The target was a bacterial protein containing a vicinal oxygen chelate (VOC) domain. Its binding site comprised an exposed loop, neighboring strands and part of a helix, and the binder was a nanobody of 126 residues.

Target sequence: MIEGISAITLGTHDMARAVHFYRSLGFELLYGGEAAAFTSFRAGTGYLNLTAQPDDKHWSWWGRVIFYVADVDGTYERARAADWQPSSTPRDAEWGERYFHLTDPDGHELSFARPLS

Starting nanobody: QVQLVESGGGLVQAGGSLRLSCAASGRTSSIILMGWFRQAPGKEREIVGAILRGAGLLYYADSVRGRVTISRDYAQNTVYLQMNSLKPEDTAVYYCAAALPGEGLKMEEISSYDYWGQGTQVTVSS

Modelled complex:
Amino acid sequence: MIEGISAITLGTHDMARAVHFYRSLGFELLYGGEAAAFTSFRAGTGYLNLTAQPDDKHWSWWGRVIFYVADVDGTYERARAADWQPSSTPRDAEWGERYFHLTDPDGHELSFARPLS
Amino acid sequence: QVQLVESGGGLVQAGGSLRLSCAASGRTSSIILMGWFRQAPGKEREIVGAILRGAGLLYYADSVRGRVTISRDYAQNTVYLQMNSLKPEDTAVYYCAAALPGEGLKMEEISSYDYWGQGTQVTVSS
Repeated sequence: MIEGISAITLGTHDMARAVHFYRSLGFELLYGGEAAAFTSFRAGTGYLNLTAQPDDKHWSWWGRVIFYVADVDGTYERARAADWQPSSTPRDAEWGERYFHLTDPDGHELSFARPLS
Repeated sequence: QVQLVESGGGLVQAGGSLRLSCAASGRTSSIILMGWFRQAPGKEREIVGAILRGAGLLYYADSVRGRVTISRDYAQNTVYLQMNSLKPEDTAVYYCAAALPGEGLKMEEISSYDYWGQGTQVTVSS
């Protein structure tokens, strides 16, 4: 039985920039930080981790991480206040969620969502 | 408040094995880092190894690398130190330690850890 996702670890070429991005969105730092080779953030019962990678390590589009958040519009406003550029304002999806998309500084695609009811 | 209780210490012959346990109780959900330290007679307390919660990131001191394994039982809030191929120089009091979240923590640094157990004696006879 698969019981859940324990963690997602994303590569970054610039730990300070990546840490700044996630902290500005409200992620709680648990370990590491801007000068570290590895940083961990709380993501509900799981973790969002960052691992520093050398400049010659390359990656391409691989999909998307979807984070449930308590306040989608509030998270959107945090992103805009920090000058990040979501692809659109939050919208209500036909499948019953409110959401928006945002790409992190390393090219990883994210969504922030919450069930409408 | 977190309490840490070590167990599993004892007397063992060189080349033998021991498994130490550290049971955590109290507000354990906030602990991000757990580690094992040891203090031999006349020496400073030193890192043996540590584990970061949720990341699988491990640290082992060079003096024990290849001979110890840290593992965790999340259901029981327990961290284990399996020690193999024990040597007389491994004789020490072994301490469990835990850290709260924080920027700039380093797994190998004693100052990173907020809570400590009372220690368990390991004696390795030649």

Residues are numbered sequentially along each chain, not by an antibody scheme. All structures here were modeled, and every effect on binding is a prediction rather than a measurement.

At the start, the binder's CDR3 ran along the target loop from L30 to G33 and reached R23 in the target's helix. CDR1 rested against target L30, while CDR2 met target Y31 and the strand residues F38 and Y47. Each variant was built on the working design, meaning the best design up to that point.

Introduced together into the starting design, R53->F in CDR2 and E103->W in CDR3 produced a predicted loss in binding. Binder R53 had hydrogen-bonded to target Y47, whereas phenylalanine found no steady partner. Tryptophan lay against target V19, R23, L29 and G33, and binder M107 gained a backbone hydrogen bond to target Y31, but the salt bridge from E103 to R23 was gone. The new contacts apparently did not repay the lost polar ones, though neither substitution could be blamed alone. Both were dropped.

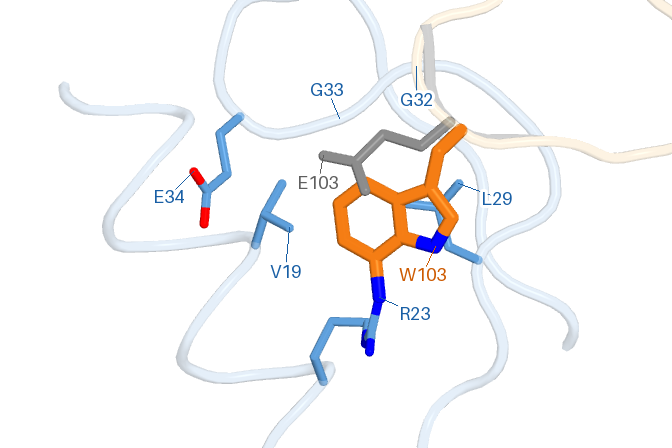
E103->W near target V19, R23, L29 and G33, with the old side chain in gray, the new one in orange and target residues in blue. These views use one predicted model apiece and draw its polar contacts as dashes; the text counts only contacts that most of the models share.

Computationally, the binder carrying G54->S in CDR2 bound more favorably than the working design. Glycine had only grazed target S6, A7, Y47 and N49. Serine hydrogen-bonded to S40, packed against Y47 and made a backbone hydrogen bond to N49. Its small hydroxyl side chain probably suited this polar patch because it could reach a partner without crowding the strands. The substitution was carried forward.

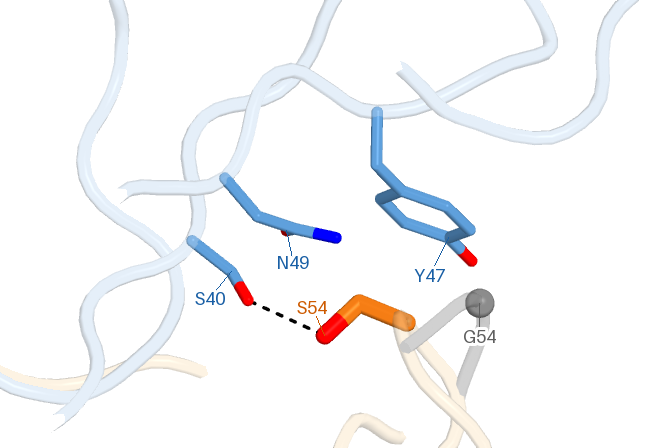
G54->S with target S40, Y47 and N49.

R53->L in CDR2 was predicted to be favorable for binding. With S54 in place, the arginine only brushed target Y47, and leucine did the same, so the contacts did not explain the gain. Shedding a long, charged side chain that was doing little at the interface may have helped. L53 joined the working design.

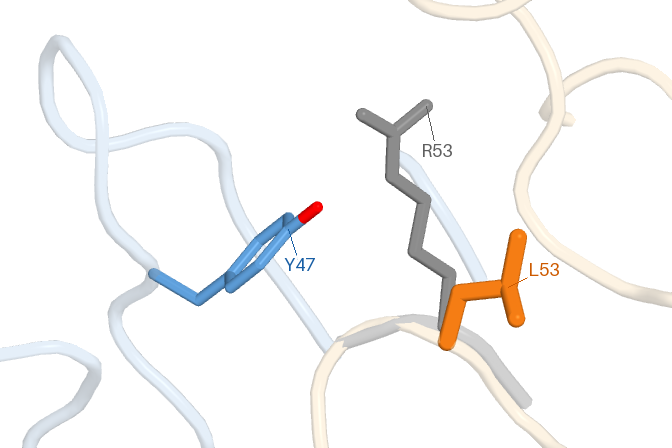
R53->L beside target Y47.

Placed in the working design, A55->L in CDR2 weakened predicted binding. Both alanine and leucine packed against target F38, so the larger side chain recruited no new partner. Leucine often suits an aromatic surface, but here there may have been room for little more than a methyl group. Alanine was retained.

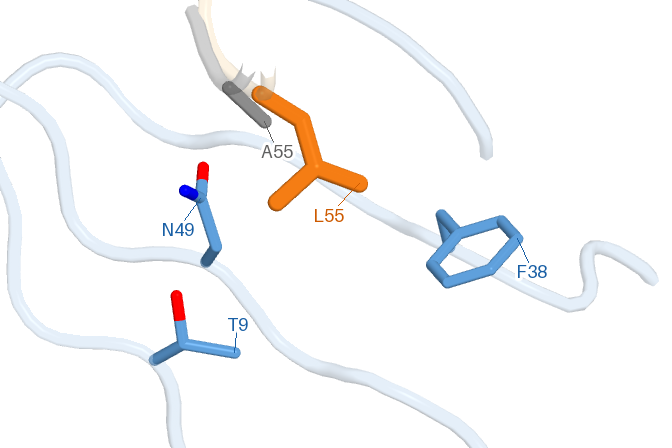
A55->L near target T9, F38 and N49.

In the model, the variant combining I32->L in CDR1 with G104->E in CDR3 bound far less favorably than the working design. Leucine kept the contact with target L30 and added Y31. Glutamate, however, barely reached target G32, with which glycine had shared a backbone-to-backbone hydrogen bond. Losing that bond was a plausible cause, since glycine permits close approaches and backbone angles that other residues resist, but the two effects were not separated. Neither substitution was kept.

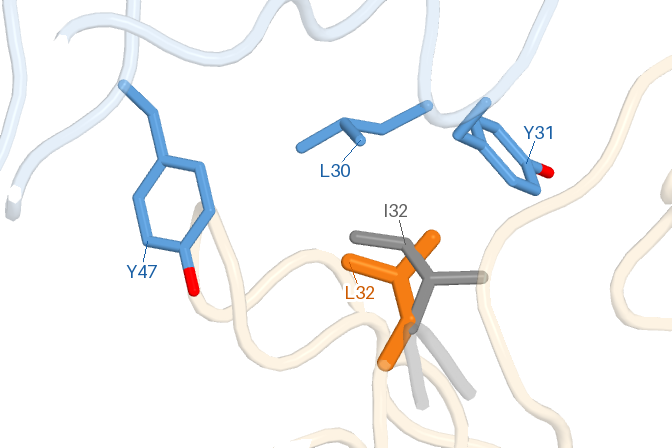
I32->L with target L30, Y31 and Y47.

The pairing of A55->W in CDR2 and P101->M in CDR3 was predicted to be highly unfavorable for binding. Alanine had rested on target F38 and proline on target L30, but the variant could not be placed reliably on the target, leaving no new contacts to interpret. Excess bulk at 55 would agree with the leucine result, although removing the proline could also have mattered. The working design stood.

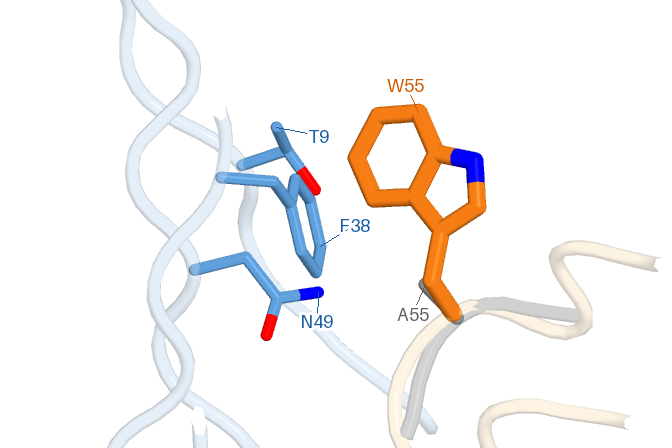
A55->W near target T9, F38 and N49.

Introduced alone, L57->I in CDR2 produced essentially no change in predicted binding. Leucine had only skimmed target F38 in the working design, while isoleucine packed against it. Moving the branch point of this hydrophobic side chain thus gave closer contact without a clear benefit, and the variant was not adopted.

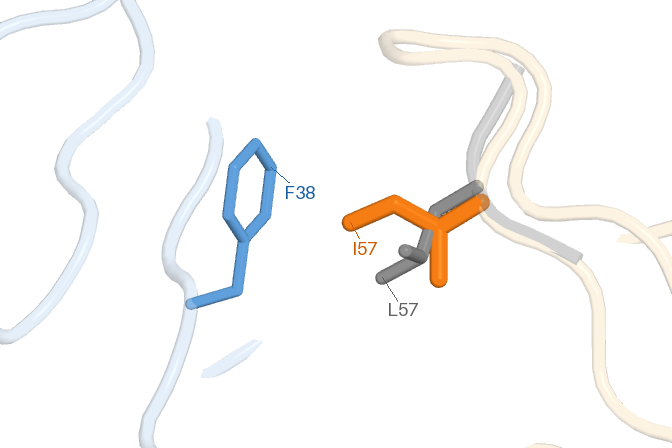
L57->I beside target F38.

Computationally, the binder carrying L52->I, L53->V and L57->P in CDR2, along with G102->L in CDR3, bound much worse than the working design. Position 52 still lay against target Y31 and F38, and 53 still grazed Y47, but proline lost the light touch on F38. Leucine at 102 gave up glycine's backbone-to-backbone hydrogen bond with target L30, and binder M107 no longer packed on target Y31. A disturbed CDR3 backbone was one likely contributor among several. All four substitutions were discarded.

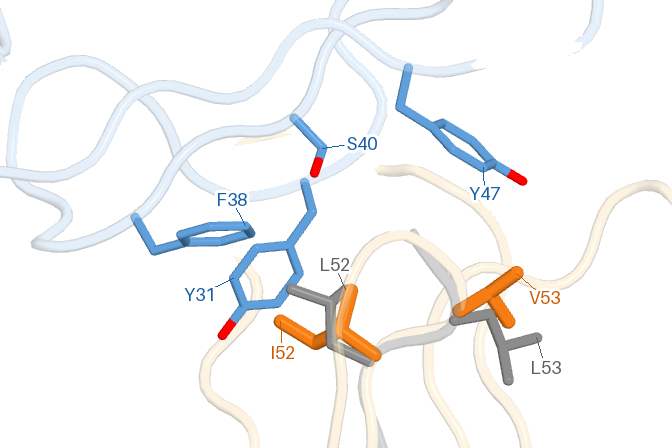
L52->I and L53->V with target Y31, F38, S40 and Y47.

L57->I in CDR2, now combined with S112->N in CDR3, was predicted to favor binding. Isoleucine again firmed up the contact with target F38, while neither serine nor asparagine at 112 touched the target steadily. Because L57->I alone had been neutral, the gain seemed to need S112->N, by itself or in combination, for reasons the contacts did not reveal. Both were carried forward.

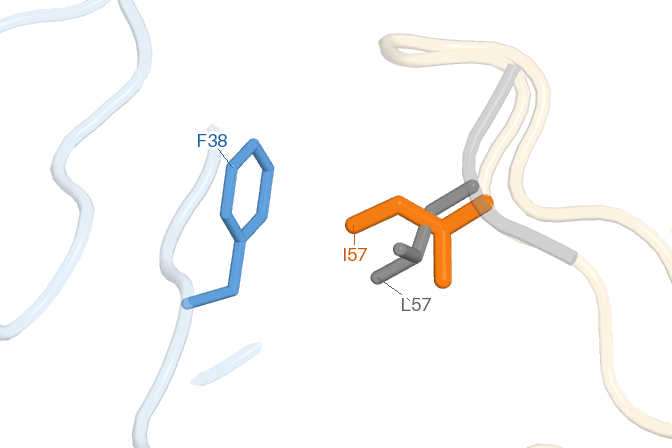
L57->I next to target F38.

Added to the working design, S54->P, A55->G and L58->P in CDR2, with N112->D in CDR3, produced a large loss in predicted binding. Proline at 54 lay against target S40 and Y47 but lacked serine's hydrogen bonds to S40 and N49, as expected for a residue with neither a hydroxyl nor a backbone NH. Glycine at 55 left target F38 and only grazed N49. Positions 58 and 112 had no steady contact before or after. The losses at 54 and 55 offered the likeliest explanation, and the variant was set aside.

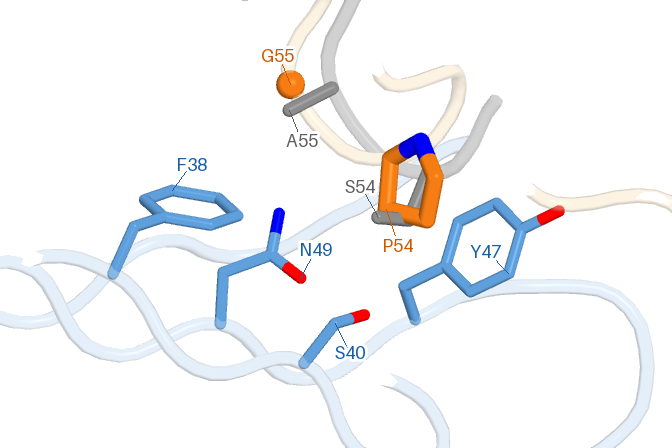
S54->P and A55->G with target F38, S40, Y47 and N49.

In the model, the binder carrying D114->K in CDR3 bound comparably to the working design. Neither side chain engaged the target steadily, which probably explained why reversing the charge mattered so little. Aspartate stayed.

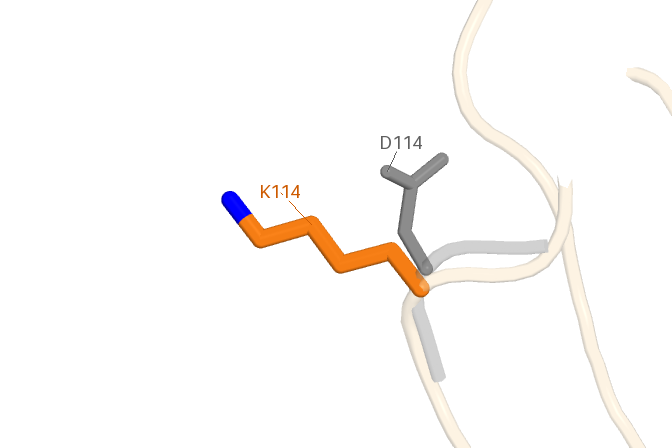
D114->K, with no target residue close enough to be drawn.

S54->R in CDR2 was predicted to be strongly unfavorable for binding. Serine had been engaging target S40, Y47 and N49, whereas the arginine variant yielded no trustworthy bound arrangement. Arginine can also donate hydrogen bonds, but it was probably much too long for the space that serine filled. S54 was retained.

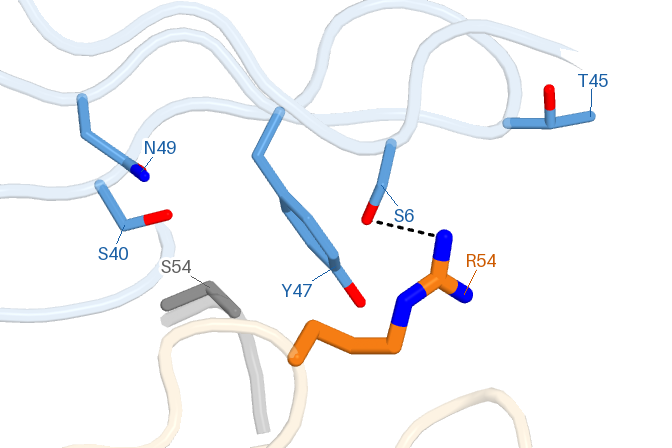
S54->R near target S6, S40, T45, Y47 and N49.

Introduced on its own, P101->L in CDR3 produced a steep drop in predicted binding. Leucine packed on target L30 just as proline had, so the contacts did not account for the drop. Proline's ring may have held the backbone in shape for the neighboring hydrogen bonds to the target loop, a role that methionine in the earlier variant could not have filled either. Proline was kept.

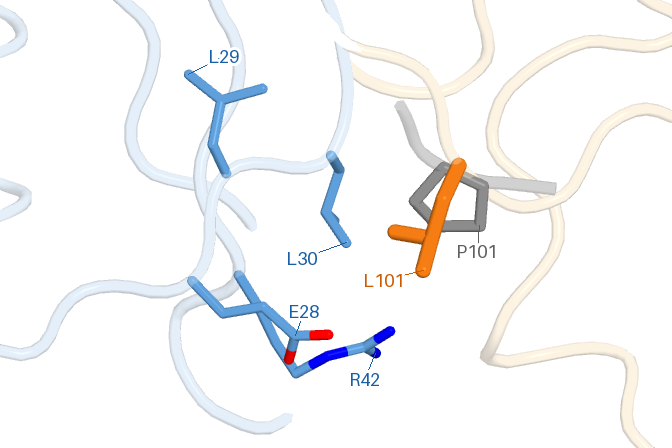
P101->L with target E28, L29, L30 and R42.

Computationally, the binder carrying L53->F in CDR2 bound less favorably than the working design. Like leucine, phenylalanine made only glancing contact with target Y47, and no aromatic packing developed. The contacts left the loss unexplained, though leucine's predicted advantage over both arginine and phenylalanine suggested a preference for a nonpolar side chain of moderate size. L53 remained.

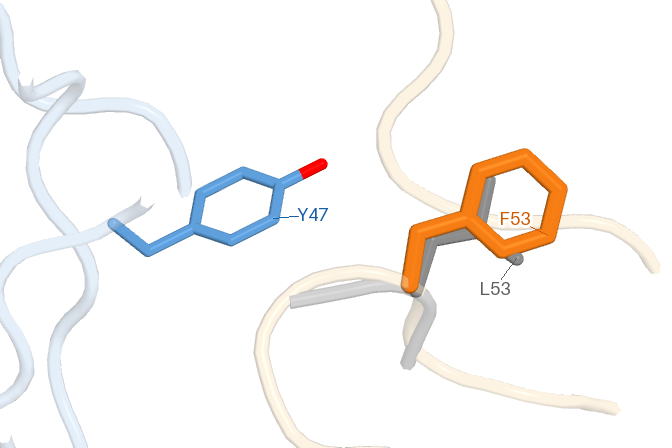
L53->F beside target Y47.

Together, T28->S and S29->R in CDR1, L58->P in CDR2 and S111->E in CDR3 were predicted to be favorable for binding. Serine at 29 had brushed target R42, and arginine brushed both R42 and T45. The other positions had no steady target contact in either form. So small a change in contacts did not explain the gain, and no single substitution could be credited. All four entered the working design, including L58->P, which was evidently tolerable in this company.

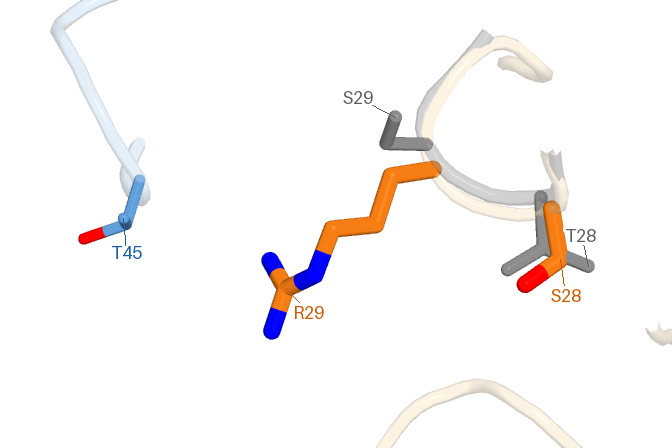
S29->R and T28->S near target T45.

Introduced into that design, I32->L in CDR1 and L105->N in CDR3 produced a large predicted loss in binding. Position 32 packed on target L30 either way, but asparagine scarcely touched target Y31, against which leucine had packed. A polar amide was probably a poor replacement on that aromatic ring. However, I32->L had now appeared in two much poorer variants without being tested alone, so it could have contributed. Neither substitution was kept.

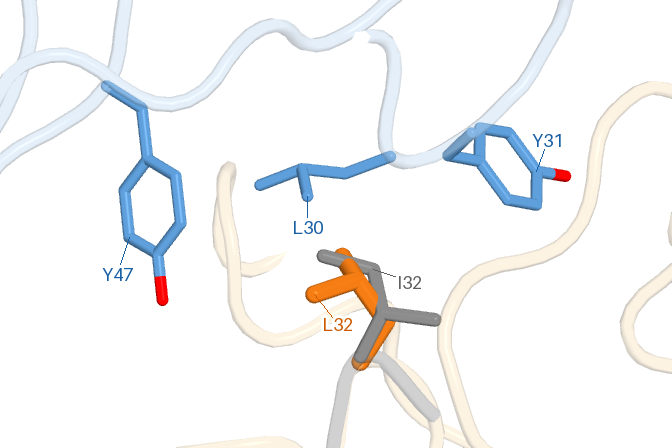
I32->L near target L30, Y31 and Y47.

The best design overall carried T28->S, S29->R, R53->L, G54->S, L57->I, L58->P, S111->E and S112->N. It was predicted to bind far better than the starting nanobody, with a confidently modeled interface.

Final nanobody: QVQLVESGGGLVQAGGSLRLSCAASGRSRSIILMGWFRQAPGKEREIVGAILLSAGIPYYADSVRGRVTISRDYAQNTVYLQMNSLKPEDTAVYYCAAALPGEGLKMEEIENYDYWGQGTQVTVSS

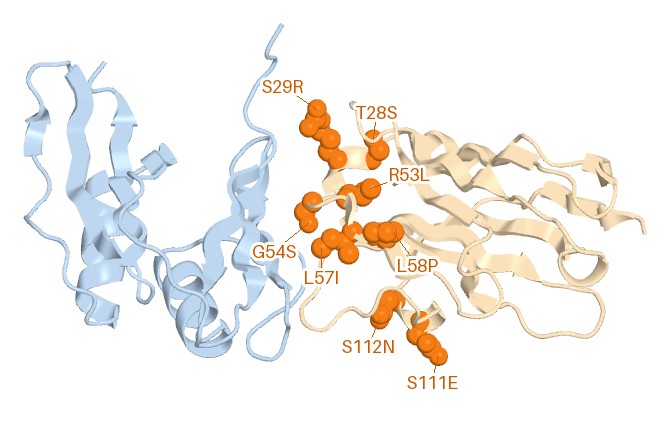
The whole final complex, with the target in pale blue, the binder in pale orange and side chains that differ from the start as orange spheres.

Against this target, the predictions favored a CDR3 that followed the target loop closely. Binder G102 and G104 paired their backbones with target L30 and G32, P101 rested on L30, and the acidic E103 formed a salt bridge with R23. Nonpolar side chains covered the target's hydrophobic residues: I32 on L30, L33 and L105 on Y31, L52 on Y31 and F38, and A55 and I57 on F38. The polar patch at target S40, Y47 and N49 favored a small hydrogen-bonding residue, serine, at binder position 54, with leucine preferred next door at 53.

The clearest things to avoid, on these predictions, were extra bulk at binder positions 54 and 55, phenylalanine at 53 and replacement of P101. Changes to G102, E103, G104, L105 and I32 also accompanied predicted losses, but only alongside other substitutions, so the case for preserving each was less direct. Above all, the models favored keeping the close backbone fit and polar bonds over adding hydrophobic bulk.